# Shaping a nanobody against a nucleotidyltransferase domain

We begin with a nanobody that rests against a helix and the neighbouring strands of its target, a nucleotidyltransferase domain-containing protein from Pseudomonadota. None of these binders has been made or tested; every structure and outcome is computed.

The target: MNAYTPLLMELRNGLAAIYGDKLARLVLYGSRARGDYDARSDWDVAVFLRSFDGLLVELDRVTDVTTKILEDTGELISPQIFLVEEYASQEIPLMYAIRREGIEI

The starting nanobody: QVQLQESGGGLEQPGGSLRLSCATSGVIIRIFLSGWYRQAPGKQRELVATFLKGDRKLYADFVEGRFTISRDNAKNTVYLQMNGLRPEDTAVYYCHALIFVLSSGQLRNYWGQGTQVTVSS

Co-folded model of the target and the binder:
């Protein structure tokens, strides 16, 4: 899957509009990044922010963007939100997968 | 553990009606999306209808006013009233919710097992 598909560009642009320089990394992972997805696979995306105003607040903001993408494309994104410091974590099992197979958007 | 359970599928004639139900059980902090998708054999799963934030509703274009999504928040149940059924509506219909649960500390998509809707030709 090309990291520059219209869906992923819309995601990047929408989050950048909300966050500006608070958006540190945006990473596609999971089956869509590995290329072993099927028609039922979600788009697994990790959103790395430099700071939080609160997890539920950030989830509200991110889901406003993913809802627009759902409206525009019919595709369902599964967002996970992290502080940017967590990308290098050795204690979060998901980060091994993200670092190993993730595609920067 | 969050579980979604669909009911109400079945066999109908063209022009007929079905009402699908999806009950959500488990300890839930917040639901961000709640609705219905469908998948016919050999095709991609596609949105039918979903609630968005602020009680907004989103319907796929192919619905053409024939289906209505509704919910009963006291029962954590979402419904799909399907009228004017056509053979091309034949598919497995899946309940879907995007839910933040305390036990996981994460936002996750949950899916039911699916209920078959068949509209004879």
């Amino acid at each position: 899957m090309n990291a520059y598909t219209p869906l992923l560009m819309e995601l990047r642009n929408g989050l950048a509009a909300i966050y500006g320089d608070k958006l540190a990394r945006l990473v596609l992972y999971g089956s869509r990044a590995r290329g072993d997805y099927d028609a039922r696979s979600d788009w697994d995306v990790a959103v790395f922010l430099r700071s939080f105003d609160g997890l539920l607040v950030e989830l509200d903001r991110v889901t406003d963007v993913t809802t627009k993408i759902l409206e525009d494309t019919g595709e369902l994104i599964s967002p996970q939100i992290f502080l940017v410091e967590e990308y290098a974590s050795q204690e979060i099992p998901l980060m091994y997968a993200i670092r190993r197979e993730g595609i920067e958007i | 553990q969050v579980q979604l359970q669909e009911s109400g599928g079945g066999l109908e004639q063209p022009g007929g009606s079905l009402r699908l139900s999806c009950a959500t059980s488990g300890v839930i902090i917040r639901i961000f999306l709640s609705g219905w998708y469908r998948q016919a054999p050999g095709k991609q799963r596609e949105l039918v209808a979903t609630f968005l934030k602020g009680d907004r509703k989103l319907y796929a274009d192919f619905v053409e006013g024939r289906f209505t999504i509704s919910r009963d928040n006291a029962k954590n149940t979402v419904y799909l009233q399907m009228n004017g059924l056509r053979p091309e509506d034949t598919a497995v219909y899946y309940c879907h919710a995007l839910i933040f649960v305390l036990s996981s500390g994460q936002l996750r998509n949950y899916w039911g097992q699916g209920t078959q809707v068949t509209v004879s030709s």

Numbering runs sequentially along each chain, with no antibody scheme. The binder's Phe32 and Phe100 cover a largely hydrophobic stretch of helix around target Leu59, while its Arg30, Lys53 and Arg56 form salt bridges with target Asp60, Asp64 and Glu71. CDR3 also runs beside the target's strands, and the framework touches the loop at target Ala39 and Arg40. This design is our first lead.

## Round 1: Lys53 and Asn109

If the binder takes serine in place of Lys53 and threonine in place of Asn109, its complex is predicted to form less readily. In CDR2, Lys53 pairs with target Asp60 and Asp64; in CDR3, Asn109 hydrogen-bonds to target Asp42 and Ser78. Serine has neither lysine's charge nor its reach, and threonine lacks asparagine's amide. The variant has no reliable pose, and either mutation could be responsible.

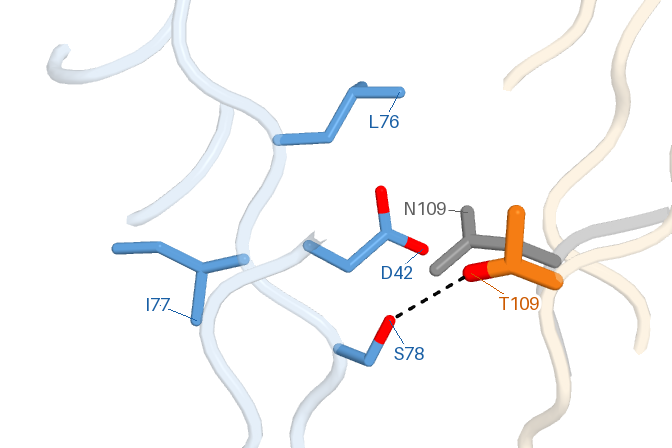
Threonine in place of Asn109, with the old side chain gray, the new one orange, and target Asp42, Leu76, Ile77 and Ser78 blue. Only one of the repeated predictions is pictured each time, with dashes for its possible hydrogen bonds; the discussion ignores those that don't recur across predictions.

## Round 2: Ser104

Set against the current lead, the variant with glycine in place of Ser104 is an equivalent binder in the prediction. Neither residue keeps a steady hold on the target from this CDR3 position, so the hydroxyl appears dispensable. We keep the lead.

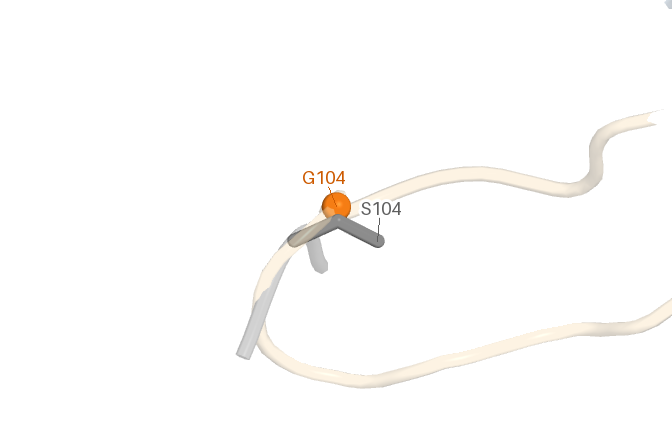
Glycine in place of Ser104, with no target residue near enough to draw.

## Round 3: Phe32, Leu33 and Lys57

Next come tyrosine in place of Phe32, isoleucine in place of Leu33 and isoleucine in place of Lys57; the computed verdict is detrimental. In CDR1, Phe32 lies against target Leu59, Asp60 and Thr63, and Leu33 against Leu70. Lys57, in CDR2, has no lasting contact. An added hydroxyl or a shifted branch might spoil the fit, but the new pose is too uncertain to tell.

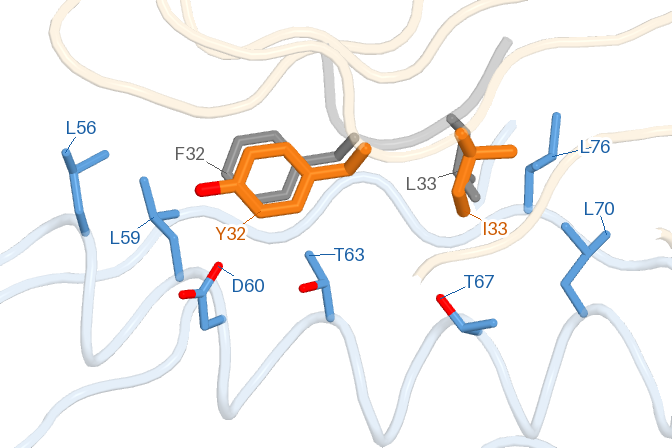
Tyrosine in place of Phe32 and isoleucine in place of Leu33, with target Leu59, Asp60, Thr63 and Leu70.

## Round 4: Phe32

All told, the variant with valine in place of Phe32 is expected to bind more weakly. No dependable pose emerges, and this time a single mutation is responsible. Valine is hydrophobic too, but probably too small to span target Leu59, Asp60 and Thr63 as the ring does.

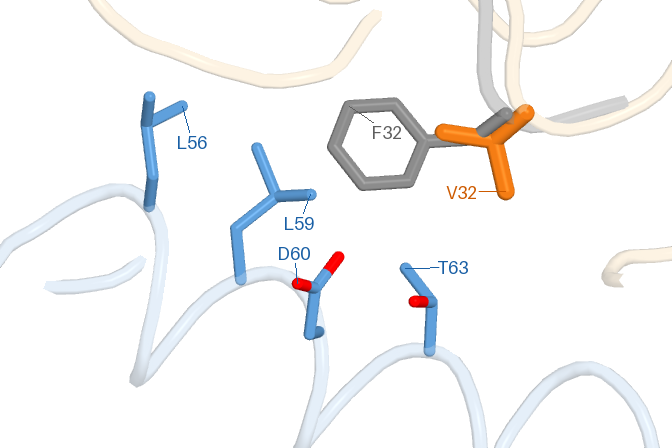
Valine in place of Phe32, with target Leu56, Leu59, Asp60 and Thr63.

## Round 5: Lys53 and Phe100

On this prediction, leucine in place of both Lys53 and Phe100 would make binding weaker. The first mutation removes the charge facing target Asp60 and Asp64. The second shrinks the CDR3 side chain covering target Leu55, Leu56 and Leu59. Both are plausible costs, though the variant's placement is unresolved and we cannot separate them.

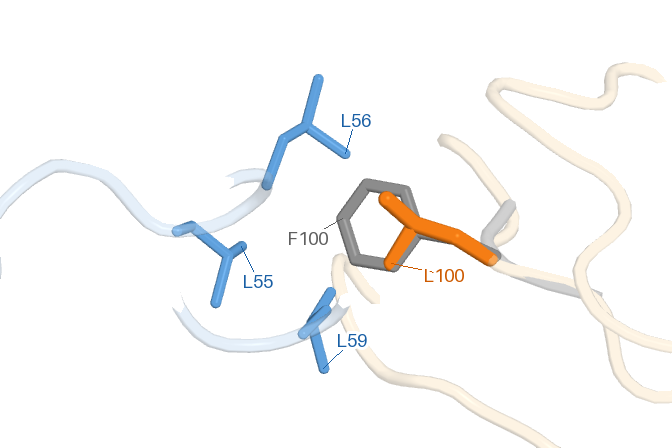
Leucine in place of Phe100, with target Leu55, Leu56 and Leu59.

## Round 6: Phe32, Leu33 and Leu52

With asparagine in place of Phe32, methionine in place of Leu33 and glutamine in place of Leu52, predicted recognition of the target is poorer than in the current lead. All three original residues rest on the helix, with CDR2's Leu52 against target Thr67 and Glu71. The variant cannot be placed with confidence. Given the valine result, losing the ring is a reasonable suspect.

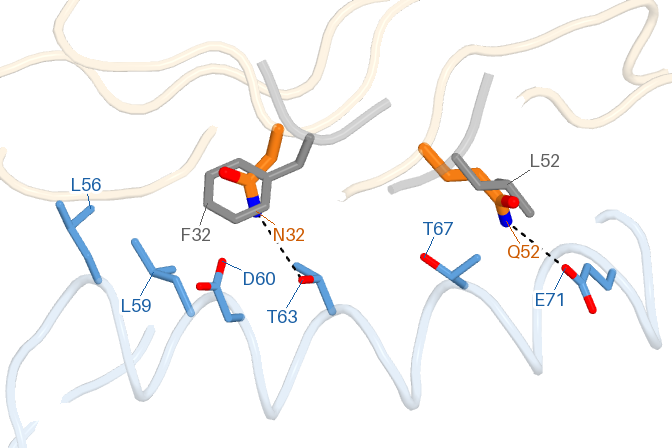
Asparagine in place of Phe32 and glutamine in place of Leu52, with target Leu59, Asp60, Thr63, Thr67 and Glu71.

## Round 7: Leu107

If the binder takes alanine in place of Leu107, the complex should form about as readily, by this calculation. This CDR3 leucine touches target Leu59 and Pro79 and makes a backbone hydrogen bond to Gln80. Alanine keeps only the Leu59 contact, so the others seem to contribute little. The lead stays.

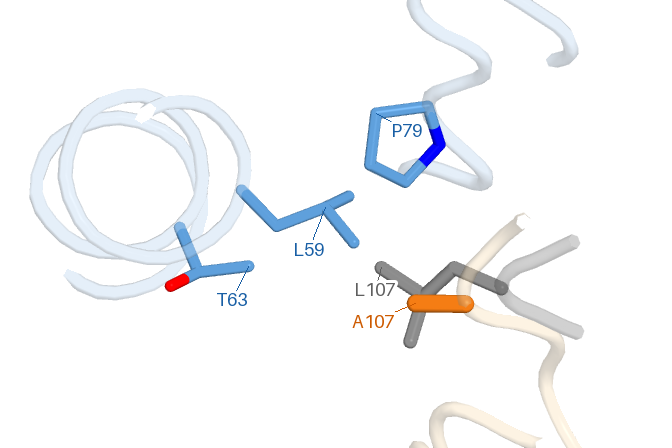
Alanine in place of Leu107, with target Leu59, Thr63 and Pro79.

## Round 8: Arg30 and Phe100

Beside the current lead, the variant with glutamate in place of Arg30 and aspartate in place of Phe100 is a weaker predicted binder. Arg30, in CDR1, forms a salt bridge with target Asp60, which glutamate would tend to repel. Aspartate would put a charge against three target leucines. No trustworthy pose results, and either mismatch might explain it.

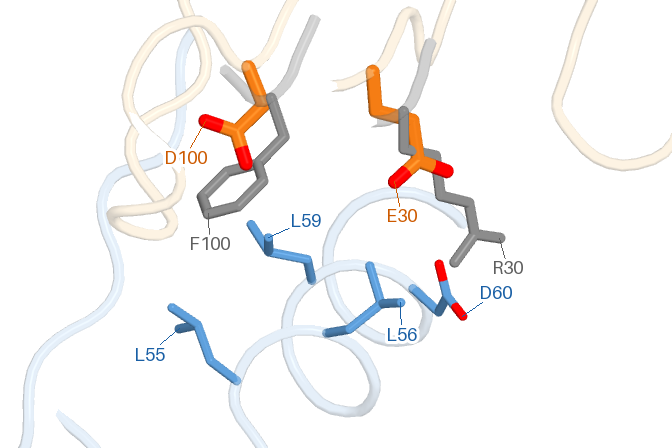
Aspartate in place of Phe100 and glutamate in place of Arg30, with target Leu55, Leu56, Leu59 and Asp60.

## Round 9: Leu107 and Asn109

For phenylalanine in place of Leu107 and glutamine in place of Asn109, the modelled effect is detrimental. Both side chains grow, and the pose becomes uncertain. The ring may crowd target Leu59 and Pro79, or the longer amide may overshoot Asp42 and Ser78.

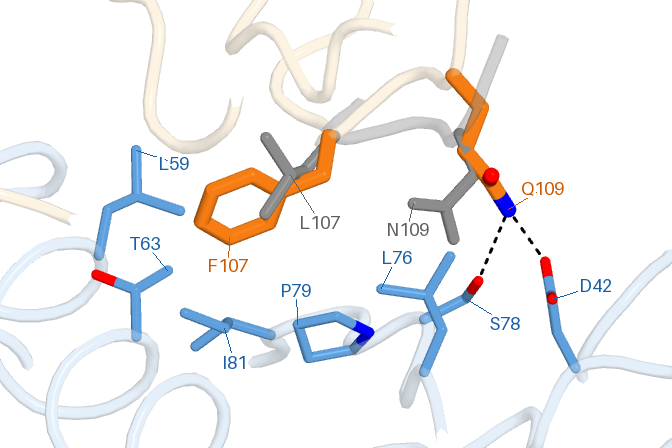
Phenylalanine in place of Leu107 and glutamine in place of Asn109, with target Asp42, Leu59, Ser78 and Pro79.

## Round 10: Leu33

Overall, the variant with histidine in place of Leu33 is predicted to bind no differently. Histidine leaves target Leu70 to touch and hydrogen-bond with Thr67, while binder Lys53 gains a hydrogen bond to target Thr63. It looks like an even trade, and the starting design remains the lead.

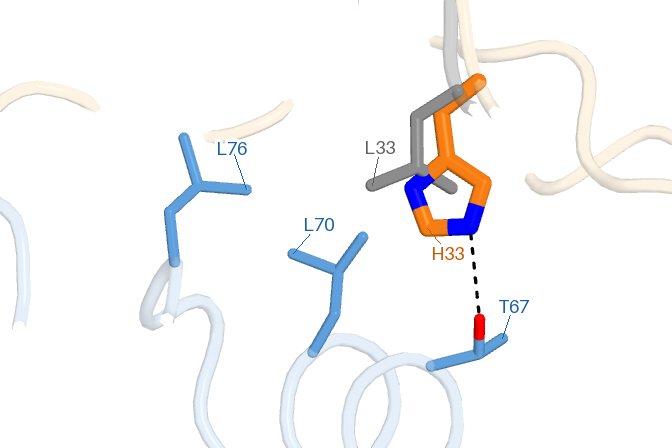
Histidine in place of Leu33, with target Thr67, Leu70 and Leu76.

## Round 11: Leu58, Leu98 and Gly105

On this prediction, isoleucine in place of Leu58, glutamine in place of Leu98 and tyrosine in place of Gly105 would make binding much stronger. In CDR3, Leu98 only grazes target Thr63, whereas glutamine hydrogen-bonds to the backbone of target Ile77. Tyrosine lies against target Leu55, which glycine hardly reaches. In CDR2, isoleucine keeps the contact with target Glu71, and Lys53 again finds Thr63.

An amide suits exposed strand backbone, and a ring suits a leucine surface. Both may help, but neither is tried alone. All three mutations enter the new lead.

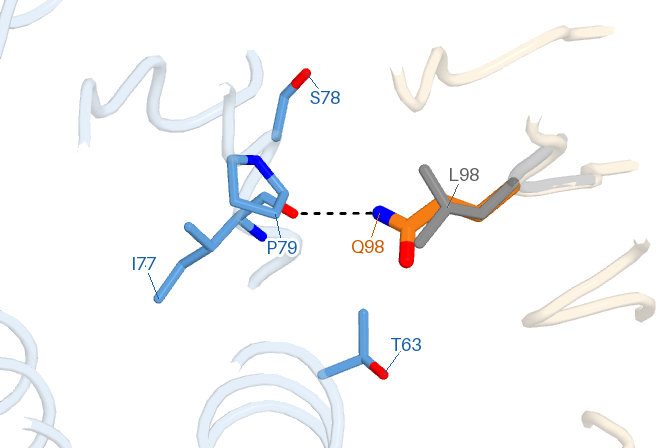
Glutamine in place of Leu98, with target Thr63, Ile77, Ser78 and Pro79.

## Round 12: Leu52 and Gln106

With threonine in place of Leu52 and serine in place of Gln106, computed recognition improves over the current lead. Threonine stays against target Thr67, while serine, in CDR3, loses most of glutamine's contact with target Gln80. These contacts do not explain the gain. We carry both mutations forward.

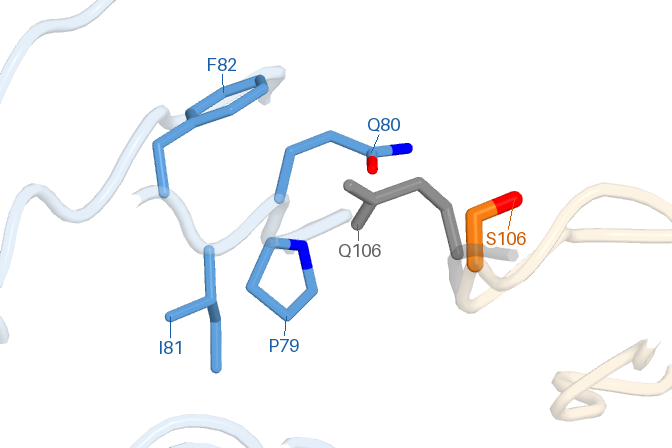
Serine in place of Gln106, with target Pro79, Gln80, Ile81 and Phe82.

## Round 13: Phe32

If the binder takes glycine in place of Phe32, the complex is predicted to form far less readily. In the current lead, the ring covers target Leu56, Leu59, Asp60 and Thr63; glycine holds none of them. Binder Leu47 also loses target Leu70, and Lys53 loses its hydrogen bond to the Asp60 backbone, although Ser106 settles against Gln80. The ring seems to seat the wider interface, and we keep it.

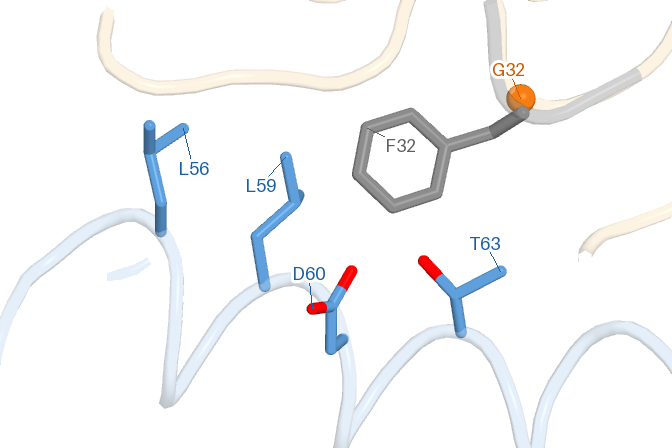
Glycine in place of Phe32, with target Leu56, Leu59, Asp60 and Thr63.

## Round 14: Thr50 and Thr52

Against the current lead, the variant with asparagine in place of Thr50 and serine in place of Thr52 is expected to be a weaker binder. Both positions lie in CDR2. Either residue at 50 only brushes target Leu70, while serine at 52 nearly loses Thr67. The missing methyl group may matter, but Asn50 could share the cost. Both threonines stay.

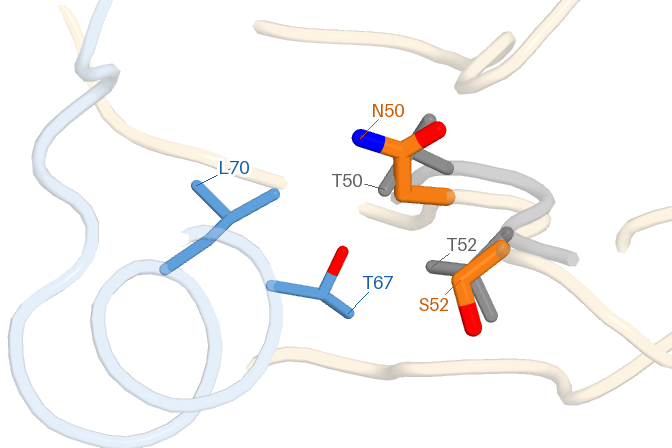
Serine in place of Thr52 and asparagine in place of Thr50, with target Thr67 and Leu70.

## Round 15: Leu33 and Leu107

For tyrosine in place of Leu33 and isoleucine in place of Leu107, the predicted effect is inconsequential. Tyrosine keeps target Leu70, adds Thr63, Thr67 and Leu76, and hydrogen-bonds to Thr66 and Thr67. Isoleucine keeps target Leu59 and Pro79 and restores a backbone hydrogen bond to Gln80 that the current lead lacks. Binder Ile58 gains Leu70, but Phe32 loses Leu56, which may offset the additions. More contacts bring no advantage here, and the lead stands.

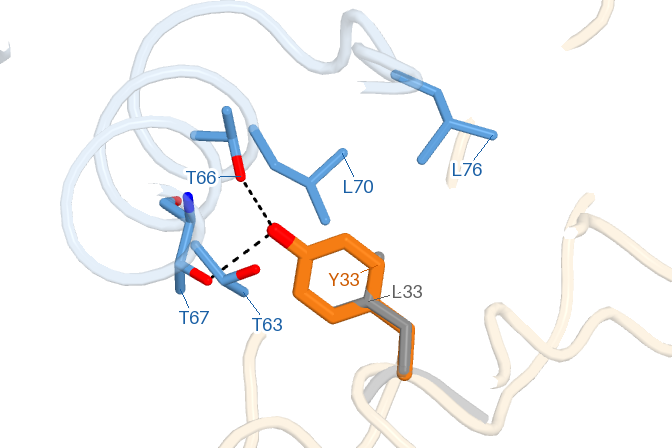
Tyrosine in place of Leu33, with target Thr63, Thr66, Thr67, Leu70 and Leu76.

## Round 16: Gly54

Taken as a whole, the variant with aspartate in place of Gly54 is predicted to bind more strongly. Neither residue makes steady contact with the target, so the interface offers no explanation. Aspartate might favor a useful CDR2 shape, but that is conjecture. It joins the lead.

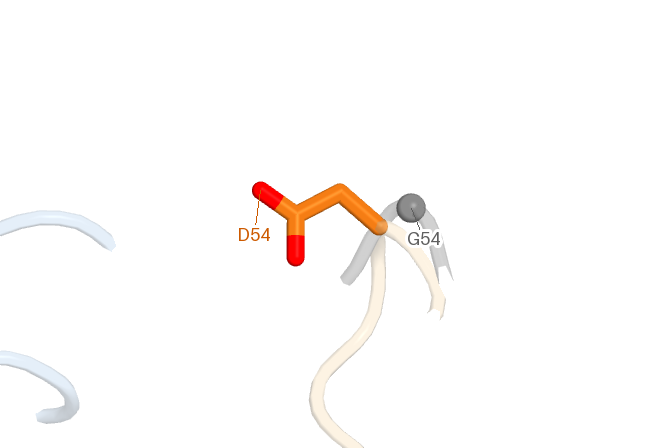
Aspartate in place of Gly54, with no target residue near enough to draw.

## What the target wants

The best design carries Thr52, Asp54, Ile58, Gln98, Tyr105 and Ser106. Its interface is confidently modelled, and its predicted binding is far better than at the start.

Its sequence: QVQLQESGGGLEQPGGSLRLSCATSGVIIRIFLSGWYRQAPGKQRELVATFTKDDRKIYADFVEGRFTISRDNAKNTVYLQMNGLRPEDTAVYYCHAQIFVLSSYSLRNYWGQGTQVTVSS

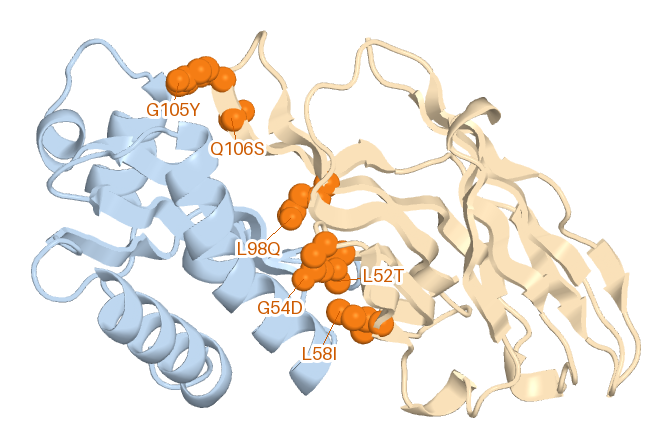
The whole final complex, with the target pale blue, the binder pale orange and the side chains that differ from the start as orange spheres.

Above all, the predictions favor phenylalanine at binder position 32, across target Leu56, Leu59, Asp60 and Thr63. With less certainty, because these positions change only alongside others, they favor rings at 100 and 105 over the target's leucines, and positive charges at 30 and 53 facing its aspartates. The same caution applies to Gln98 and Asn109, whose amides bond to the target's strands, and to threonine at 52 against target Thr67. Aspartate at 54 is favored without any steady contact.

Positions 33, 104 and 107 tolerate some variety, and extra contacts at 33 earn no clear reward. What the predictions disfavor most clearly is shrinking Phe32. They also suggest avoiding the loss of positive charge opposite the helix's acidic residues, or an acid placed against its leucines.